# A nanobody against a DUF7793 protein, edit by edit

A loop glutamine, able both to donate and to accept hydrogen bonds, sits between two largely nonpolar patches on this target, a DUF7793 domain-containing protein from Archangiaceae. The binder is a nanobody (VHH). All structures and effects on binding here come from computational prediction, not measurement.

Target sequence: MEVRSQSIWRDGDGIIRAKMKPGIEIGLEDAREAVRAIAGLCEGIQRPVLVDMTALRAMDRAARVYFAGPETAQVESAAALIVSSPLTRAIGNFFMGLNKPLFPTRLFTSEAEALAWLKTFLR

Starting nanobody: QVQLVETGGGLVQPGGSLRLSCTASGFLDRVNSMTWYRQAPGKQRELVAVIQLTADWTNYTDSVRGRFTISRDNTKNMVYLQMNSLKPEDTAVYYCNVPFNTSWGQGTQVTVSS

Numbering is sequential along each chain, with no antibody scheme. The glutamine is target Q46, and the binder's N32, S33 and P99 gather around it. On one side, CDR3 rests against target C42, G44, I45 and V75. On the other, CDR2 covers the target's L102 to P104 loop, while both CDR1 and CDR2 reach its C-terminal R123. Each trial modifies the best design so far, the incumbent, and is compared with it.

## The CDR1 and CDR2 face

Trial 1 combines Q52H and W57L and is predicted to bind much worse. Binder W57 lies across target L102, F103 and P104, and the smaller leucine gives up L102. H52 keeps the glutamine's contact with P104 and adds packing on F103 and a hydrogen bond to the L102 backbone, while binder V31 loses its backbone bond to target R123. The missing indole surface is a plausible cause, but the edits cannot be separated.

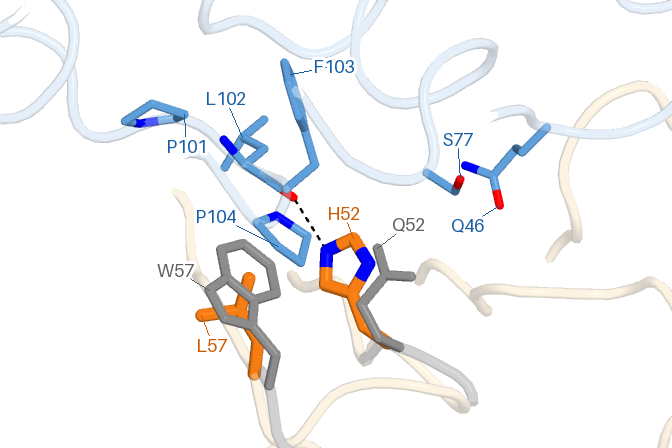
Q52H and W57L near target L102, F103 and P104, with old side chains in gray, new ones in orange and target residues in blue. These views use one predicted model apiece and draw its polar contacts as dashes; the discussion ignores those that don't recur across predictions.

Trial 2, D29E, leaves predicted binding about the same, so the incumbent stays. Binder D29 bonds to target R123 through its backbone, whereas E29 only grazes that residue. The bond seems to be worth little.

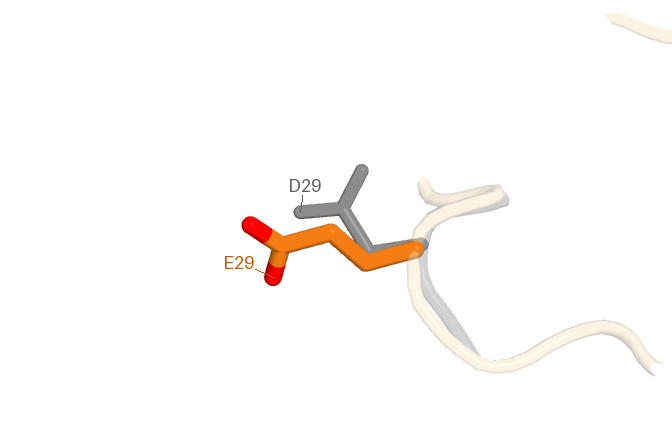
D29E, with no target residue near enough to draw.

In trial 3, N32G with S33N gives a predicted loss. Binder N32 bonds to the backbone of target Q46 and packs against Q46, S77 and R123. Glycine manages a backbone bond to Q46 but has no side chain to pack. N33 bonds to Q46 as the serine does, and binder V50 loses touch with target L102. Keeping hydrogen bonds to Q46 is evidently not enough by itself.

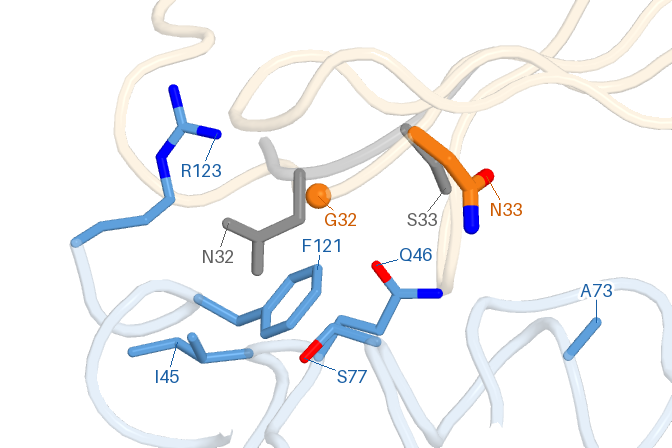
N32G and S33N with target Q46, S77 and R123.

Trial 4 makes L53V, with no real change in predicted binding, and is not kept. Either side chain only brushes target R123. Elsewhere, binder Q52 gains a bond to the target S77 backbone as D29 loses its bond to R123.

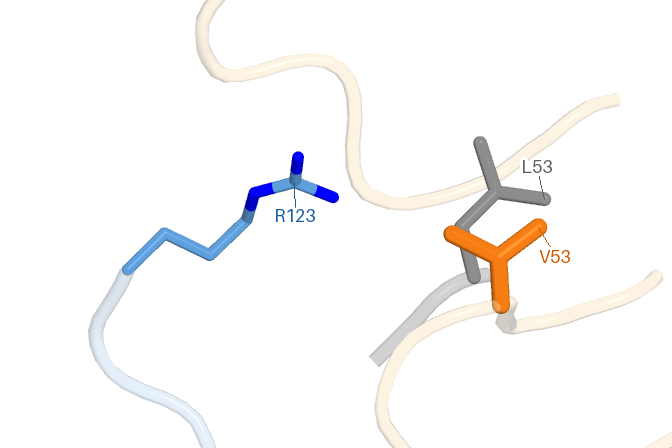
L53V beside target R123.

Trial 5 pairs V50I with T58S and is predicted to stabilize the complex, making this the incumbent. Binder position 50 rests on target L102 before and after, while position 58 makes no lasting target contact. Binder T35 gains a hydrogen bond to target Q74, and N59 loses one to the target K100 backbone. Isoleucine's extra carbon may fill the space beside L102 better, though T58S could contribute indirectly.

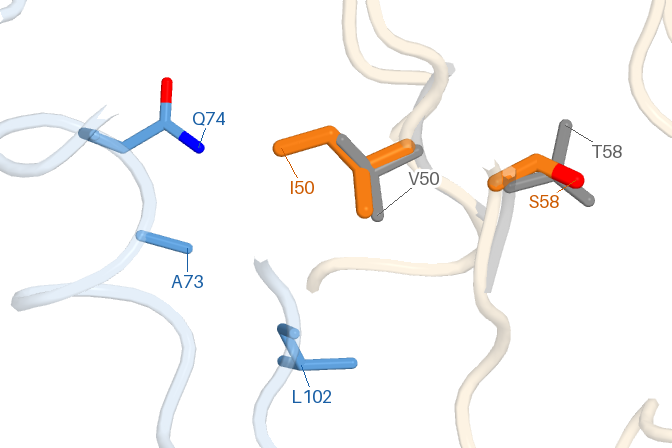
V50I and T58S with target A73, Q74 and L102.

With D29N and L53I, trial 6 is predicted to bind about as well as the incumbent, which stays. N29 lacks the aspartate's backbone bond to target R123, and position 53 remains at the fringe of that residue. Neither the charge at 29 nor the branching at 53 appears important.

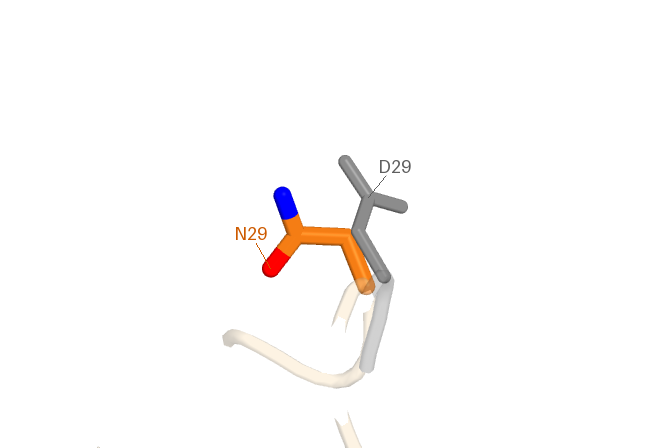
D29N, where no target residue lies close enough to be shown.

## CDR3 and the patch around target I45

Trial 7, F100Y, brings a large predicted loss. Binder F100 nestles against target C42, G44, I45 and V75. Tyrosine keeps G44 and I45 but trades C42 and V75 for Q46. The binder's N32 and T35 lose their bonds to the Q46 backbone and Q74, although N59 regains its bond to K100. Probably this nonpolar patch has neither room nor a partner for a hydroxyl, so the ring shifts.

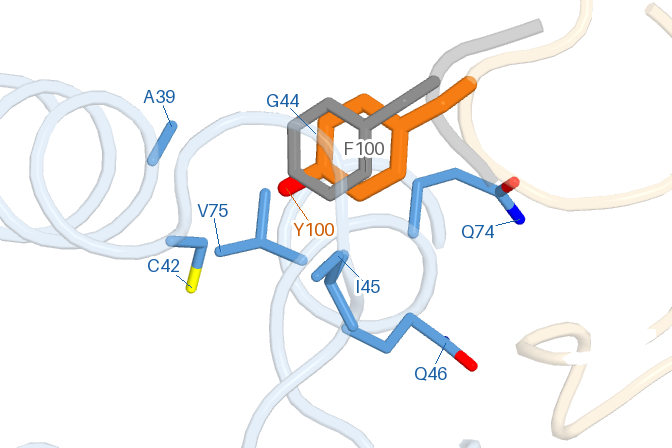
F100Y among target C42, G44, I45, Q46 and V75.

P99G, in trial 8, is predicted to destabilize the complex severely. The binder's proline presses against target Q46 and Q74, which glycine hardly reaches. Binder N32 switches its bond from the backbone of target Q46 to that of F121, and F100 now meets Q46. Proline also restricts the backbone, so the edit may cost both packing and CDR3 rigidity.

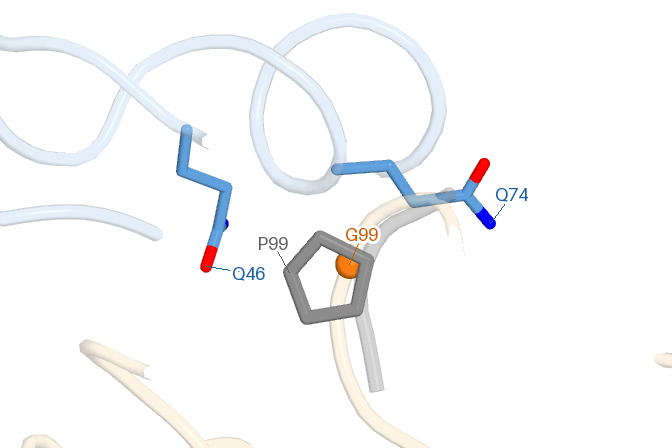
P99G next to target Q46 and Q74.

Trial 9 introduces D29S and F100L and is predicted to bind worse. S29 retains the backbone bond to target R123. L100 stays on target G44 and I45 and picks up Q74, but leaves C42 and V75. Nearby hydrogen bonds rearrange, with binder S33 releasing Q46 and T35 releasing Q74. Since position 29 tolerates other edits, leucine's poorer coverage of the patch is the likelier cause.

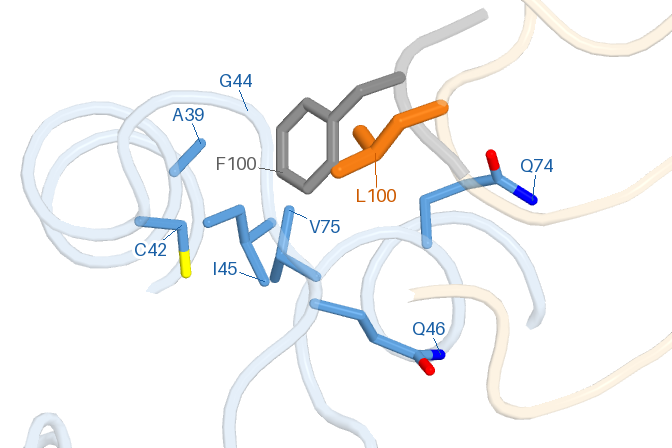
F100L with target C42, G44, I45, Q74 and V75.

## Around target Q46 and the C terminus

For trial 10, S33I is predicted to bind far worse. The binder's serine hydrogen-bonds to target Q46, while the isoleucine variant cannot be placed reliably on the target, leaving no new contacts to read. A branched hydrocarbon cannot make that bond and may be too bulky here.

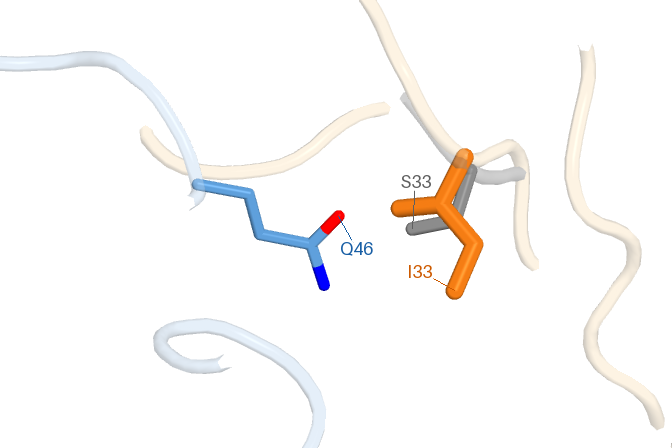
S33I beside target Q46.

Trial 11, N32A, is neutral for predicted binding and is not carried forward. The asparagine's bond to the target Q46 backbone and its contact with R123 give way to simple packing on Q46. That bond therefore looks dispensable, which argues against blaming it alone for trials 7 and 8.

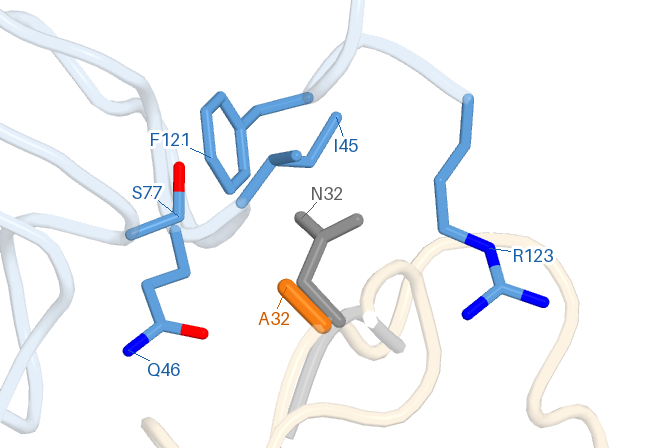
N32A with target Q46, S77 and R123.

T54Y in trial 12 yields a predicted gain and joins the incumbent. Both threonine and tyrosine lie against target R123, but an aromatic ring offers arginine a broader surface and possibly a cation–π interaction. New hydrogen bonds from binder N32 to R123 and from binder Q52 to the target S77 backbone may also help.

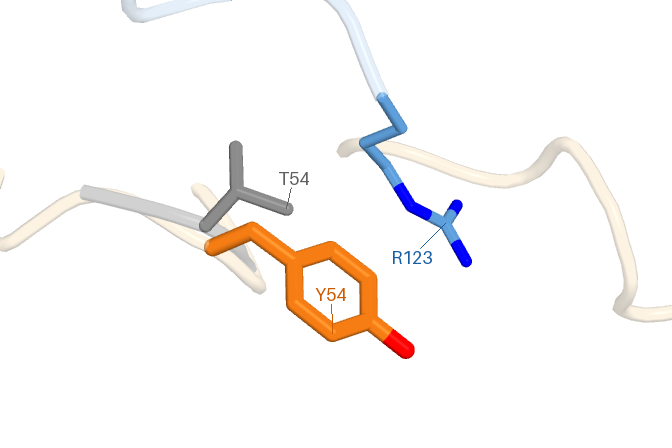
T54Y alongside target R123.

## Between target Q46 and the L102 loop

Trial 13 combines S33A and W57Y and is predicted to destabilize the complex. Alanine cannot make the serine's bond to target Q46. Y57 still covers target F103 and P104 and bonds to the P101 and F103 backbones, but lacks the tryptophan's packing on L102. Binder Q52 also loses its bond to S77. Either edit could be responsible, and the added bonds do not make up the difference.

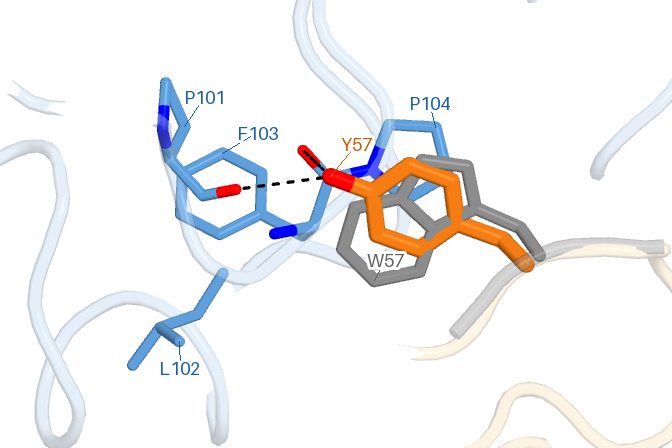
W57Y against target P101, L102, F103 and P104.

Trial 14, V31E with I50Y, is predicted to bind better, and both edits enter the incumbent. Position 31 keeps its backbone bond to target R123. Where I50 rests on target L102, Y50 packs against A73 and F103 and hydrogen-bonds to Q46. Binder W57 and N59 gain bonds to the L102 backbone, R30 leaves target I45, and binder R65 no longer sits near the like-charged target K100. The contacts point to the tyrosine, though V31E is not tested alone.

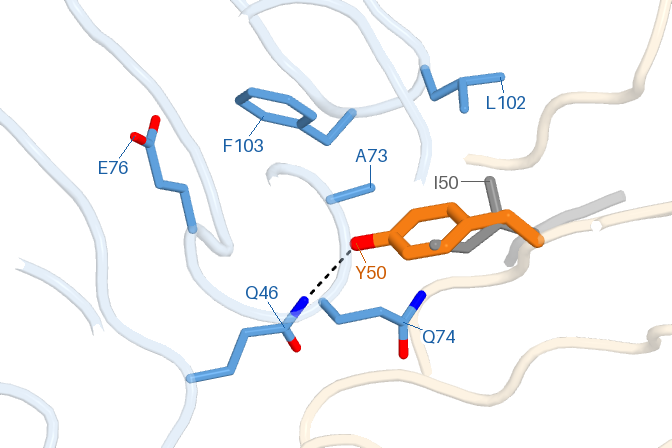
I50Y among target Q46, A73, L102 and F103.

In trial 15, Y50F causes a large predicted loss. The ring still meets target F103, but the Q46 bond and A73 packing disappear, along with bonds from binder N32 to target R123 and from binder N59 to the target P101 backbone. Only a hydroxyl has been removed, which suggests that a ring this large needs a polar anchor here.

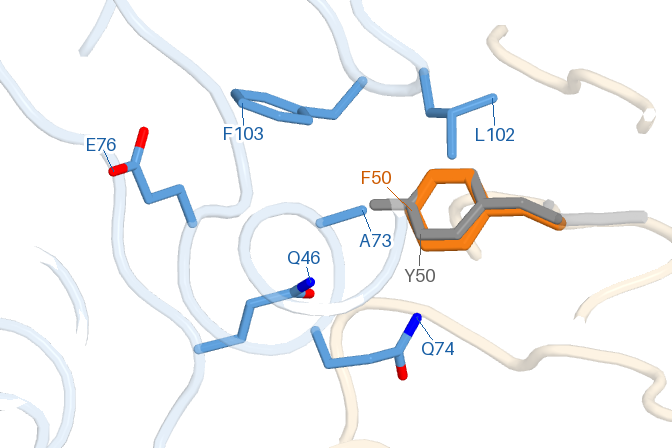
Y50F with target Q46, A73 and F103.

Y50W, trial 16, is predicted to bind much worse. Tryptophan settles on target L102 and F103 without the tyrosine's hold on Q46 and A73. The binder also loses Q52's packing on P104, N32's bond to R123 and W57's bond to the L102 backbone. Extra aromatic area apparently cannot replace a well-placed hydroxyl.

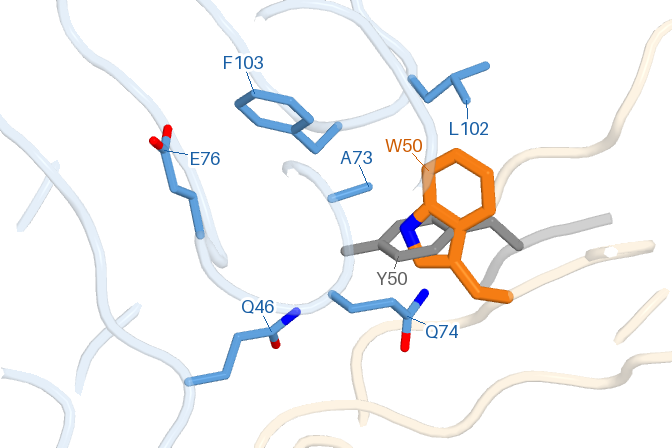
Y50W with target Q46, A73, L102 and F103.

## The polar center and its flanks

Trial 17 makes S33Q and Q52M, for a large predicted loss. In the incumbent, these residues bond to target Q46 and the S77 backbone, respectively. The variant has no trustworthy modelled arrangement, so contacts cannot explain it. Glutamine may crowd position 33, and methionine lacks the amide that bonds to S77.

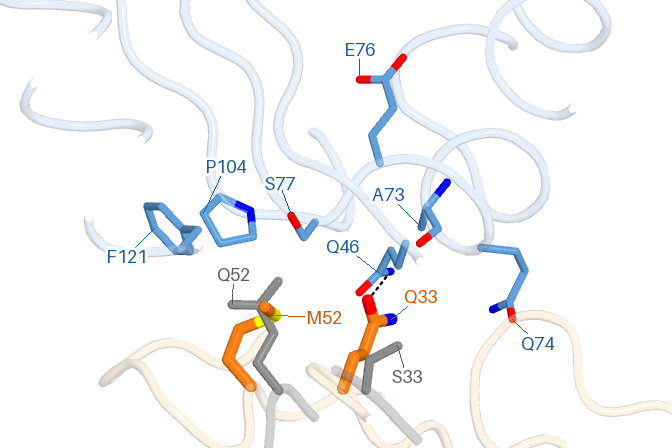
S33Q and Q52M with target Q46, S77 and P104.

Together, N32K and Q52T in trial 18 are predicted to destabilize the complex greatly. K32 lies against target Q46 and S77 but drops the asparagine's bonds to the Q46 backbone and R123. T52 keeps target P104 and loses the S77 bond. Binder D29 and E31 also let go of R123, and N59 loses its bond to the L102 backbone. Lysine may repel the arginine, though the shorter side chain at 52 could matter too.

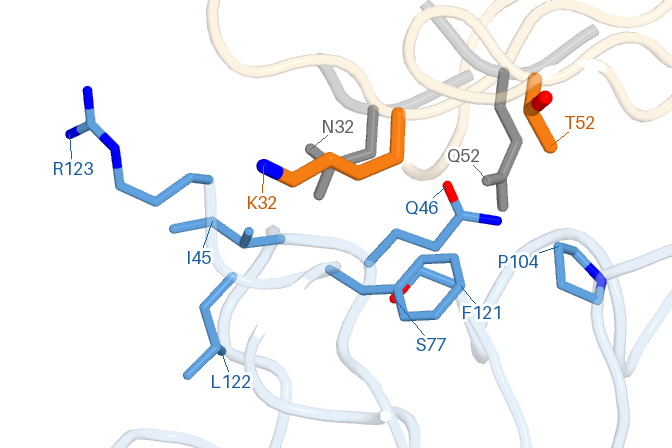
N32K and Q52T near target Q46, S77, P104 and R123.

Trial 19 pairs S33L with F100L and is predicted to bind far worse. The incumbent's S33 bonds to target Q46, and its F100 contacts target A39, C42, G44, I45 and V75. No dependable placement emerges for the variant. F100L still allows one in trial 9, on an earlier incumbent, so bulk at 33 is the stronger suspect.

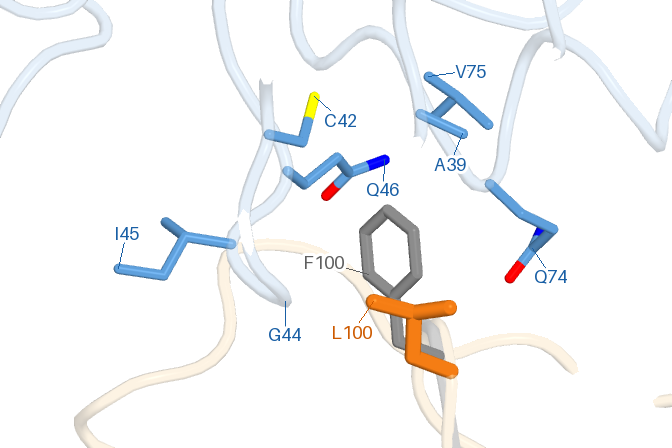
F100L, laid onto the earlier design's pose, with target A39, C42, G44, I45 and V75.

## The whole interface

The best design comes from trial 14. It carries V31E, V50Y, T54Y and T58S relative to the starting nanobody and is predicted to bind far better than that starting point, with a confidently modelled interface.

Final nanobody: QVQLVETGGGLVQPGGSLRLSCTASGFLDRENSMTWYRQAPGKQRELVAYIQLYADWSNYTDSVRGRFTISRDNTKNMVYLQMNSLKPEDTAVYYCNVPFNTSWGQGTQVTVSS

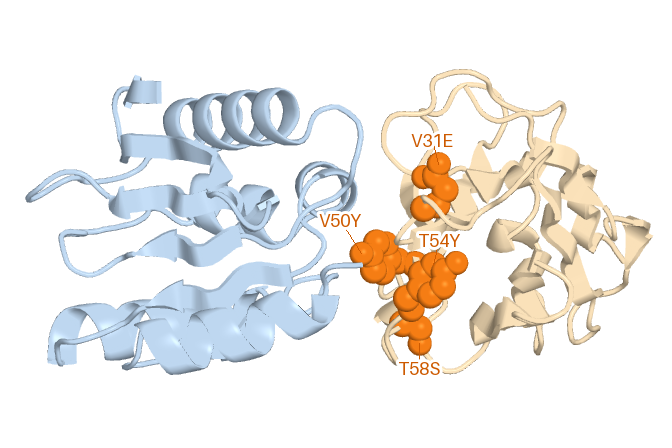
The whole final complex, with the target in pale blue, the binder in pale orange and side chains that differ from the start as orange spheres.

The predictions favor a binder that meets target Q46 with well-placed hydroxyls: a small serine at 33 and a tyrosine at 50, whose ring also lies against target A73 and F103. In CDR3, they favor proline at 99 against target Q46 and Q74, and phenylalanine at 100 on the nonpolar patch around target I45 and V75. Tyrosine at 54 suits target R123. Binder W57 and Q52 are worth keeping against the L102 to P104 loop and the S77 backbone, although that evidence comes only from paired edits.

Binder positions 29 and 53 tolerate the conservative changes tried, and 32 accepts alanine. The predictions argue against bulky side chains at 33, glycine at 99, tyrosine or probably leucine at 100, and possibly a positive charge at 32. Above all, they do not treat aromatic residues as interchangeable: phenylalanine and tryptophan cannot stand in for tyrosine at 50, while position 100 favors the ring without the hydroxyl.